# A minibinder for an alpha-amylase/branching enzyme domain protein

The starting design is a 64-residue minibinder with four strands and a helix, whose first strand pairs with a strand of the target, an alpha-amylase/branching enzyme C-terminal all beta domain-containing protein. All structures and binding effects described here are computed, and none is measured.

Target sequence: MPGDWWRQRADLRAYLGFMWAHPGKQLLFMGQEFAQGAEWSEAHGPDWWLLDPHYGAEADHRGVRDLVRDLNAVYGRTPALWQGDTEPSGFRWVSGDAAEDNVFAFLRYDADGSPLLTVSHFAPVVRHDYRVGVPDDVPAWHEALNTDAARYGGTDLTHPDPVKPEPQPRHGFPASIRLTLPPLATVWLRPA

Starting design: RRAIFVKYPGATEEEARAVLALFMEQYDLDELDRPILRKIEYDGKTYDVFAMRIGDMWMINIDR

Modelled complex:
Amino acid sequence: MPGDWWRQRADLRAYLGFMWAHPGKQLLFMGQEFAQGAEWSEAHGPDWWLLDPHYGAEADHRGVRDLVRDLNAVYGRTPALWQGDTEPSGFRWVSGDAAEDNVFAFLRYDADGSPLLTVSHFAPVVRHDYRVGVPDDVPAWHEALNTDAARYGGTDLTHPDPVKPEPQPRHGFPASIRLTLPPLATVWLRPA
Amino acid sequence: RRAIFVKYPGATEEEARAVLALFMEQYDLDELDRPILRKIEYDGKTYDVFAMRIGDMWMINIDR
Repeated sequence: MPGDWWRQRADLRAYLGFMWAHPGKQLLFMGQEFAQGAEWSEAHGPDWWLLDPHYGAEADHRGVRDLVRDLNAVYGRTPALWQGDTEPSGFRWVSGDAAEDNVFAFLRYDADGSPLLTVSHFAPVVRHDYRVGVPDDVPAWHEALNTDAARYGGTDLTHPDPVKPEPQPRHGFPASIRLTLPPLATVWLRPA
Repeated sequence: RRAIFVKYPGATEEEARAVLALFMEQYDLDELDRPILRKIEYDGKTYDVFAMRIGDMWMINIDR
């Protein structure tokens, strides 16, 4: 059914945003028909989707291809995503309890302590004014990437203006931001 | 076609395979209808295991 393909493509885009931001470069592939190991590179990320005709040929090539290109570009210019890959100080869950919201959020830190916030929403609904905990030393957040952007085939619920924190504690942080969470999407936020 | 992809920063391949096996004993991947994040104890260490299903693919992230 067409609706099934739309959801799977959105899920894939959301996961790619999550995975590109998640620490680590090693990927173990375990499949009955595709048994291969792959190592994810800092500059390019894993290419197994684009090289495997069983997965790449059946996906929306343009939307996914454009997303991977932009993920690589933003990753390369965001040291928080690769400087602390092997250190506990380079990663912190903000929200990892997979309760009723299906929202997973974490922070990456560069060597200077400058952060990148990743918020993944794995539900097919929009959440308005969703509050995510953030450090209190960042005066504003800019959306660096959003897998729901229209250019990737999403619904285009993006944050073009910087998002300012409020002094409302959340997720064990002293401050928080309010976001519109798109359906089945991941957003990356960096200090503005 | 079924595939399982495992990203395992800070763990060896042997540790990742063992943690994944323990995770799959506790959680039925075929019945996974939303992403989950669960703790798995192995060899005196605690691992965070993120799991998500996309069609016939399972995406697993194992963190220590």

Binder Ile4 and Val6 form backbone hydrogen bonds with target Met30 and Leu28. Binder Pro35, Leu37, Phe50, Met52 and Ile54 cover a largely aromatic surface that includes target Tyr15, Phe18, Trp93, Phe104 and Phe122. On the binder's fourth strand, Met57 and Met59 reach target Trp49, while Asn61 and Asp63 hydrogen-bond to target His22.

## 1. F50Y

With F50Y, on the third strand, the candidate ranks far lower than its parent (the best design so far, here the starting one). Binder Phe50 sits among target Tyr15, Phe18, Phe104 and Phe122. The variant cannot be placed reliably, but burying a hydroxyl among these rings is plausibly costly.

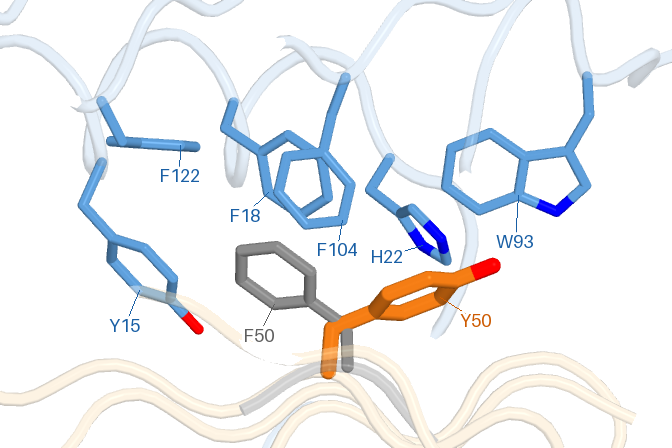
F50Y, with the old side chain gray, the new one orange, and target residues including Tyr15, Phe18, Phe104 and Phe122 blue. Dashes in these pictures mark polar contacts in a single prediction; only those that persist from model to model count as bonds in the text.

## 2. M57I

M57I gives a poorer predicted binder and is dropped. Binder Met57 rests against target Trp49 and Tyr55. The shorter, branched isoleucine may follow these rings less easily than flexible methionine, although no dependable structure emerges to show this.

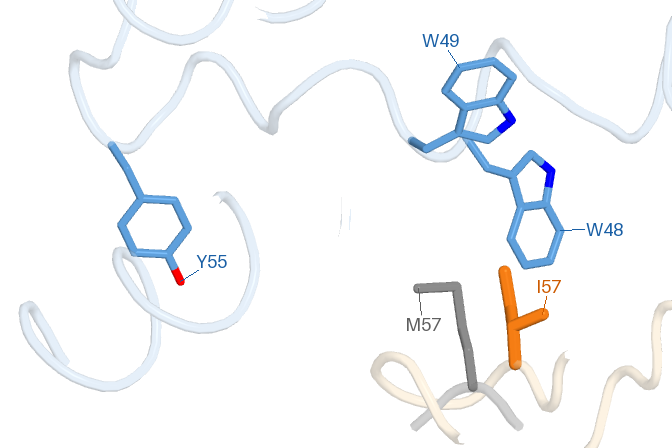
M57I beside target Trp48, Trp49 and Tyr55.

## 3. F50H

F50H greatly reduces predicted binding, so the parent stays. The variant's position on the target is uncertain. Histidine is smaller and more polar than phenylalanine and, like tyrosine, probably brings unsatisfied hydrogen-bonding groups into a hydrophobic site.

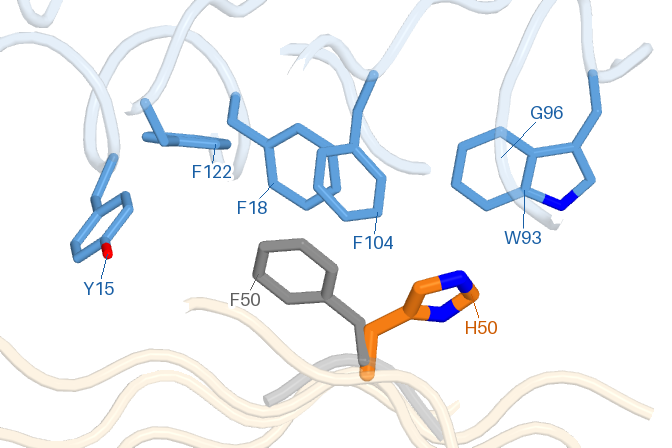
F50H among target Tyr15, Phe18, Trp93, Phe104 and Phe122.

## 4. I36V and I54K

Together, I36V and I54K underperform in silico and are discarded. In the parent, Ile36 only grazes target Phe104, while Ile54 lies against target Asp11 and Tyr15. Lysine could in principle pair with the aspartate, but the complex is too uncertain to check, and neither substitution is isolated.

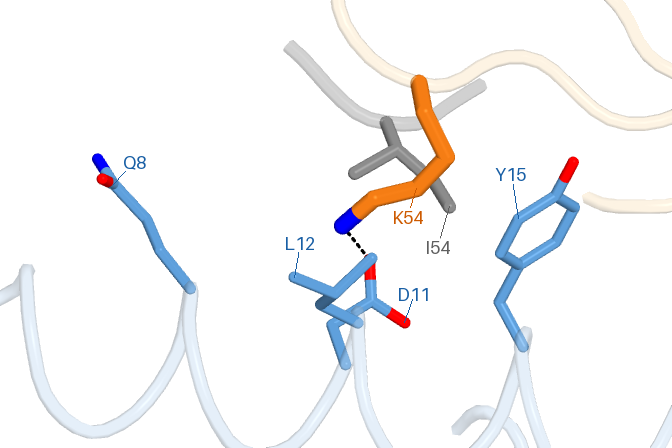
I54K near target Gln8, Asp11, Leu12 and Tyr15.

## 5. I54A

The I54A candidate ranks far worse, and Ile54 is retained. Its binding mode is unresolved, but a lone methyl is probably too small to cover the target helix at Asp11 and Tyr15 as isoleucine does.

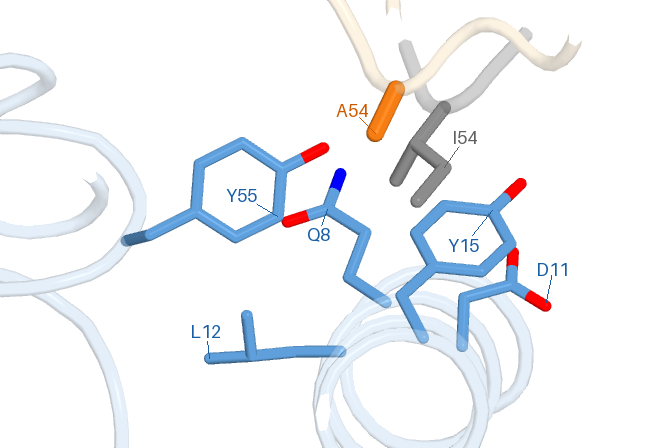
I54A with target Asp11, Leu12, Tyr15 and Tyr55.

## 6. F50W

F50W ranks lower and is rejected, though it loses less than F50Y or F50H. Again there is no reliable placement. Tryptophan offers a broad hydrophobic face but may be too bulky for the space between target Tyr15, Phe18, Phe104 and Phe122.

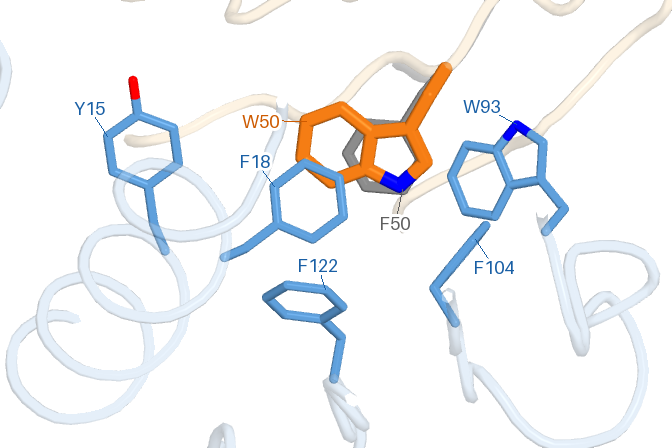
F50W among target Tyr15, Phe18, Trp93, Phe104 and Phe122.

## 7. A3L, P9A and M59N

The candidate with A3L, P9A and M59N ranks higher and becomes the parent. Binder Leu3 reaches target Leu28 and Met30, where alanine made only glancing contact. Binder Ala9 keeps target Pro23 but loses His22, and binder Asn59 keeps target Tyr15 but loses Trp49.

New backbone hydrogen bonds join binder Arg2 to target Gly31 and binder Ile4 to target Phe29, while binder Lys7 gives up its bonds to target Pro23 and Gly24. This suggests that the paired strands slip into a more favorable register, though no single substitution can be credited.

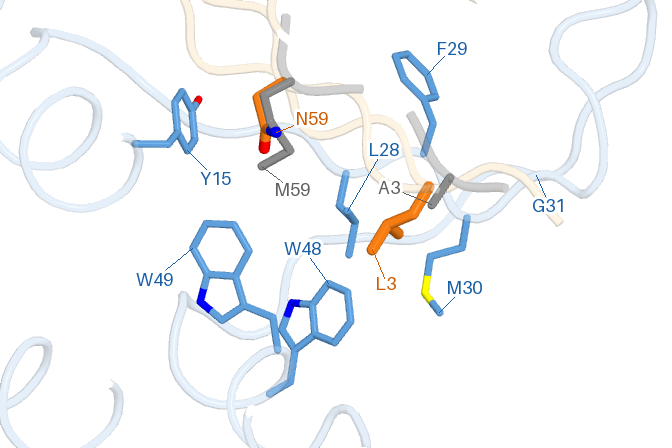
A3L and M59N with target Tyr15, Leu28, Met30 and Trp49.

## 8. D63T

D63T greatly improves predicted binding and is carried forward. In the parent, Asp63 hydrogen-bonds to target His22 and Trp93 and touches Phe91. Threonine instead nestles against His22 and Phe91, and binder Asp48 takes over the bond to Trp93. A neutral side chain with a methyl group is probably easier to bury among these rings than a carboxylate.

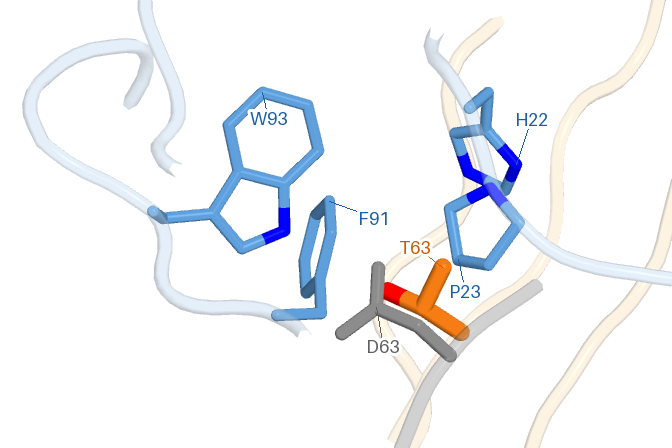
D63T beside target His22, Pro23, Phe91 and Trp93.

## 9. L20H, D56P and N59E

Combining L20H, D56P and N59E gives a far poorer predicted binder, and none is kept. Binder Leu20 lies against target Phe29 and Phe34, whereas histidine only brushes Phe29. Binder Glu59 gains a hydrogen bond to target Tyr15, and position 56 has no lasting target contact either way. Lost hydrophobic packing, a partly buried charge or a proline-strained loop could each outweigh the new bond.

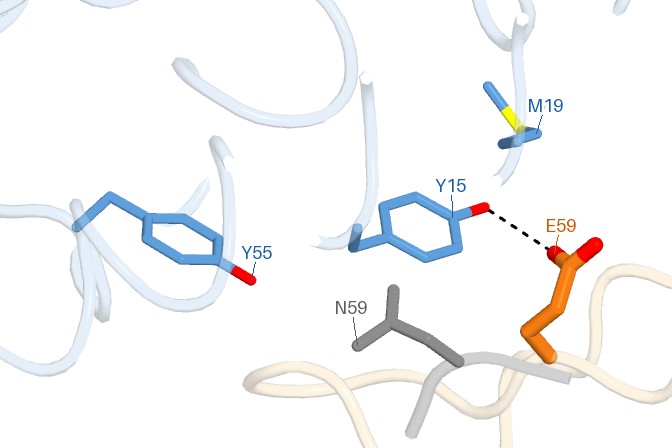
N59E near target Tyr15, Met19 and Tyr55.

## 10. R2K, P35V and N61S

With R2K, P35V and N61S, the candidate ranks far lower, leaving the parent in place. Binder Lys2 makes a backbone hydrogen bond to target Gly31, and Val35 preserves proline's contacts with target Phe104 and Phe122. Binder Ser61 still touches target His22 but loses asparagine's hydrogen bond to Tyr15 and its packing against Tyr15 and Phe18. Serine's shorter reach is a plausible, though unisolated, cause.

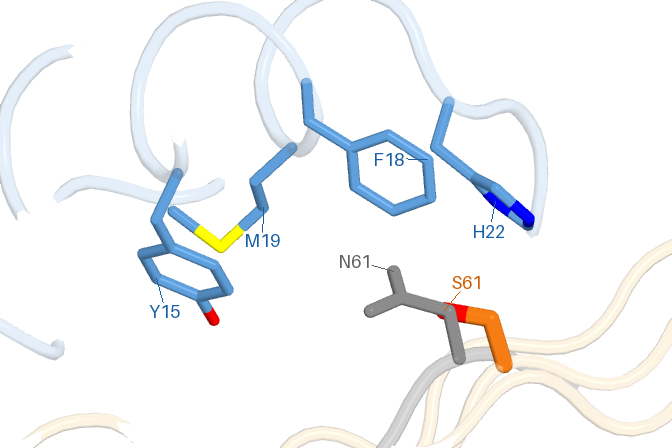
N61S with target Tyr15, Phe18, Met19 and His22.

## 11. A9W and I60S

A9W with I60S sharply reduces predicted binding, and both are dropped. Binder Ala9 touches only target Pro23, while tryptophan adds Gly24, Glu87, Pro88, Phe91 and a hydrogen bond to the Asp85 backbone. Binder Asp48, however, loses its hold on target Trp93. Position 60 has no persistent target contact, so serine may act by weakening the binder's own fold.

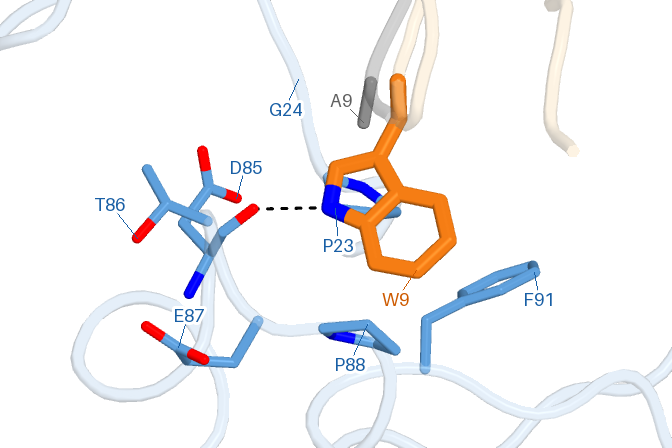
A9W beside target Pro23, Asp85, Glu87, Pro88 and Phe91.

## 12. F5N and V6L

The F5N and V6L candidate outperforms the parent in silico and replaces it. Binder Phe5 contacts target Met19, Gln26 and Trp49, whereas asparagine hydrogen-bonds to Gln26 and lies against Leu28. Binder Leu6 keeps valine's backbone bond to target Leu27 and its contact with Phe29, and now also packs against Leu27. The gain may come from the polar match, the fuller hydrophobic contact or both.

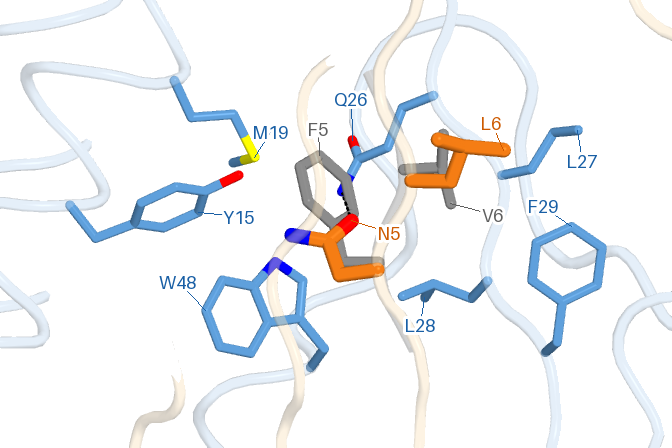
F5N and V6L along target Gln26, Leu27, Leu28 and Phe29.

## 13. R1G and N61A

R1G plus N61A ranks worse and is set aside. Binder Arg1 only skims target Met30, so glycine gives up little contact. Binder Ala61 retains target His22 but loses Phe18 and the hydrogen bond to Tyr15. This echoes N61S and supports the inference that asparagine's length and amide are useful here.

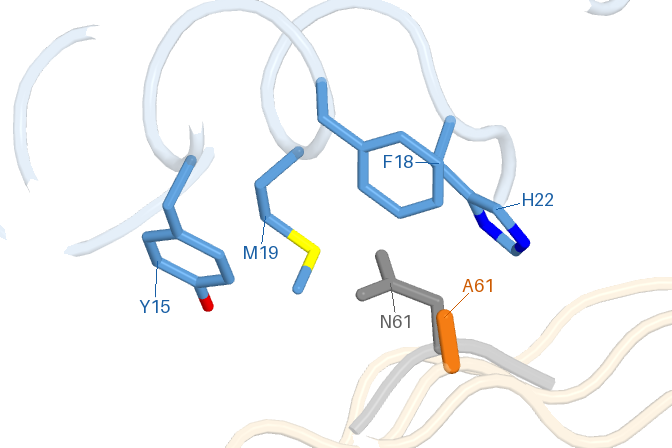
N61A with target Tyr15, Phe18, Met19 and His22.

## 14. A9T

Predicted binding is essentially unchanged by A9T, and the parent keeps Ala9. Threonine retains the contact with target Pro23 and adds a hydrogen bond to the target Asp85 backbone. That bond may merely repay the cost of taking the hydroxyl out of water.

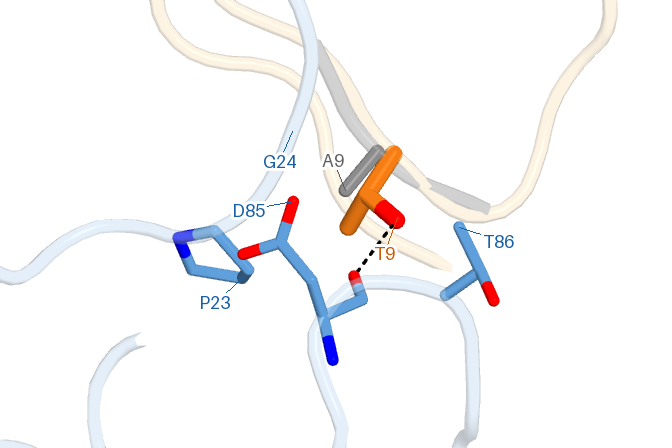
A9T near target Pro23, Gly24, Asp85 and Thr86.

## 15. I62T

I62T ranks about level with the parent and is not adopted. Either side chain makes only marginal contact with target His22, which may explain why the change in polarity matters so little.

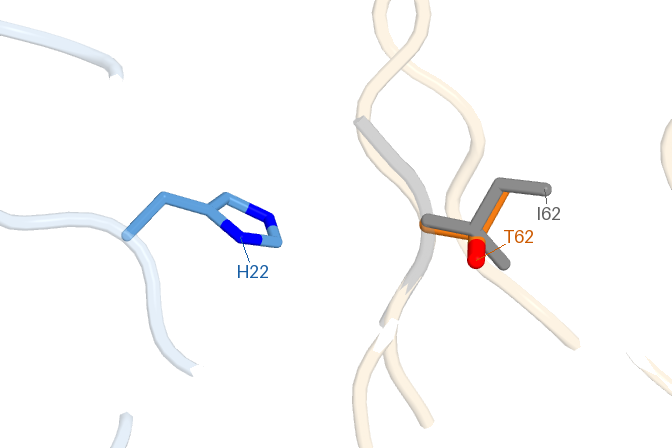
I62T beside target His22.

## 16. M52K and I54L

M52K with I54L leaves predicted binding about the same, so the parent stands. Binder Lys52 contacts target Tyr15 and Phe122, as methionine does, and forms a salt bridge with Asp11. Binder Leu54 keeps isoleucine's contacts with target Asp11, Leu12 and Tyr15 and adds Tyr55. These gains may be offset elsewhere, since binder Asp48 loses its hydrogen bond to target Trp93.

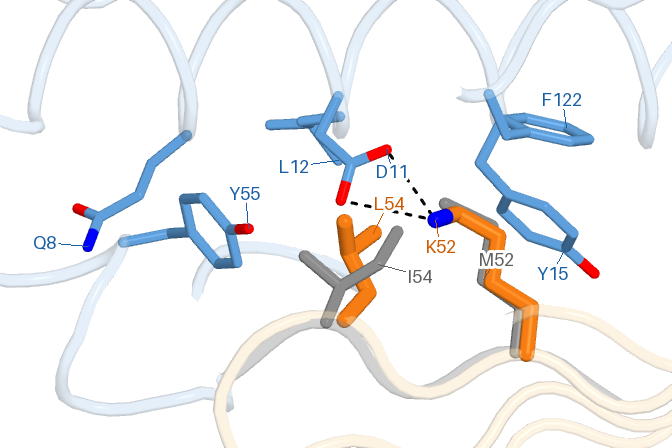
M52K and I54L with target Asp11, Leu12, Tyr15, Tyr55 and Phe122.

## 17. R2H, L6Y and P35L

R2H, L6Y and P35L together underperform heavily in silico and are discarded. Binder His2 and Tyr6 have no stable target contact, losing the backbone bonds to target Gly31 and Leu27 along with leucine's packing against Leu27 and Phe29. Binder Leu35 still meets target Phe104 and Phe122, so disrupted strand pairing is the likelier explanation.

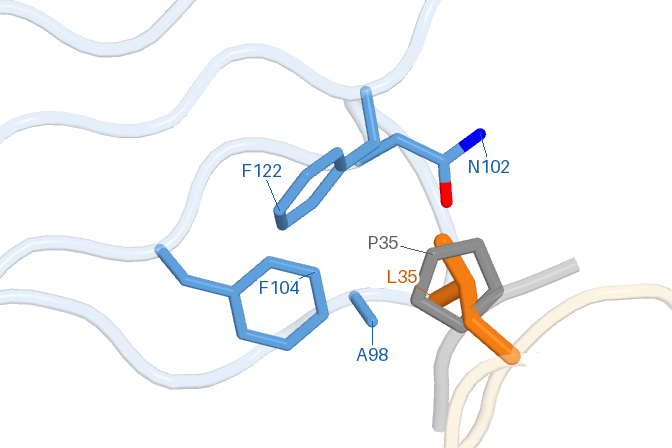
P35L near target Ala98, Asn102, Phe104 and Phe122.

## 18. Y8E and A21M

The candidate carrying Y8E and A21M is a poorer predicted binder and is not kept. Binder Glu8 preserves the backbone bond to target Lys25 but loses tyrosine's packing against Lys25 and Leu27. Binder position 21 touches target Phe34 as either alanine or methionine. Losing the ring may be the main cost, though the pair is tested only together.

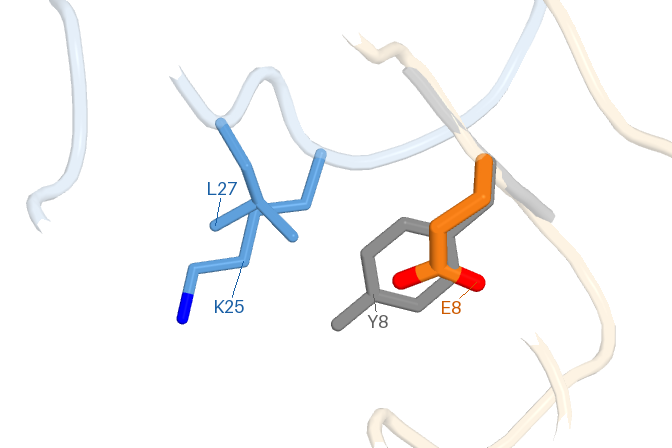
Y8E beside target Lys25 and Leu27.

## The final design

Candidate 12 is the overall best and ranks far higher than the starting design, with a confidently predicted interface. It carries A3L, F5N, V6L, P9A, M59N and D63T.

Final sequence: RRLINLKYAGATEEEARAVLALFMEQYDLDELDRPILRKIEYDGKTYDVFAMRIGDMWNINITR

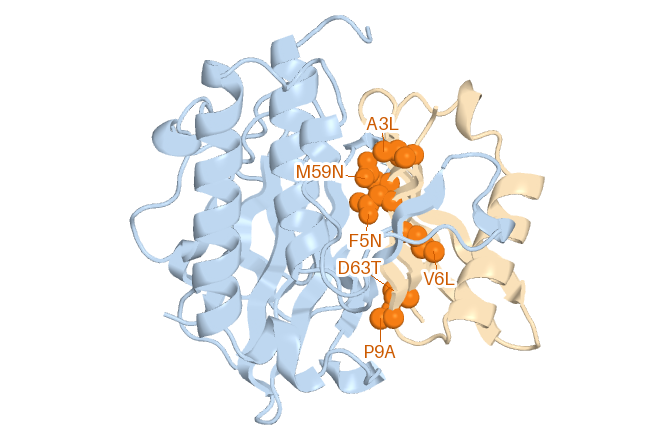
The final complex, with the target pale blue, the binder pale orange, and side chains that differ from the start as orange spheres.

## What this target wants from a binder

The predictions favor an intact strand pairing, with binder positions 2, 4, 6 and 8 bonded to the backbone of target Gly31, Phe29, Leu27 and Lys25. Binder Leu3, Ile4, Leu6 and Tyr8 add hydrophobic packing along it, and Asn5 supplies a polar partner for target Gln26.

Over the target's aromatic surface, they favor phenylalanine at binder position 50 and a sizeable aliphatic residue, isoleucine or leucine, at 54. Position 52 accommodates a long side chain, either methionine or, alongside Leu54, lysine. Asparagine at 61 appears suited to reaching target Tyr15, and threonine in place of aspartate at 63 gives the clearest predicted gain from a single substitution. Positions 9 and 62 tolerate threonine.

The predictions argue against polar or larger rings at 50, alanine at 54 and isoleucine at 57. Less certainly, because the substitutions come in combinations, they disfavor shortening residue 61, or placing tyrosine at 6, glutamate at 8 or histidine at 20. An added hydrogen bond, salt bridge or larger contact patch does not by itself ensure a better predicted binder.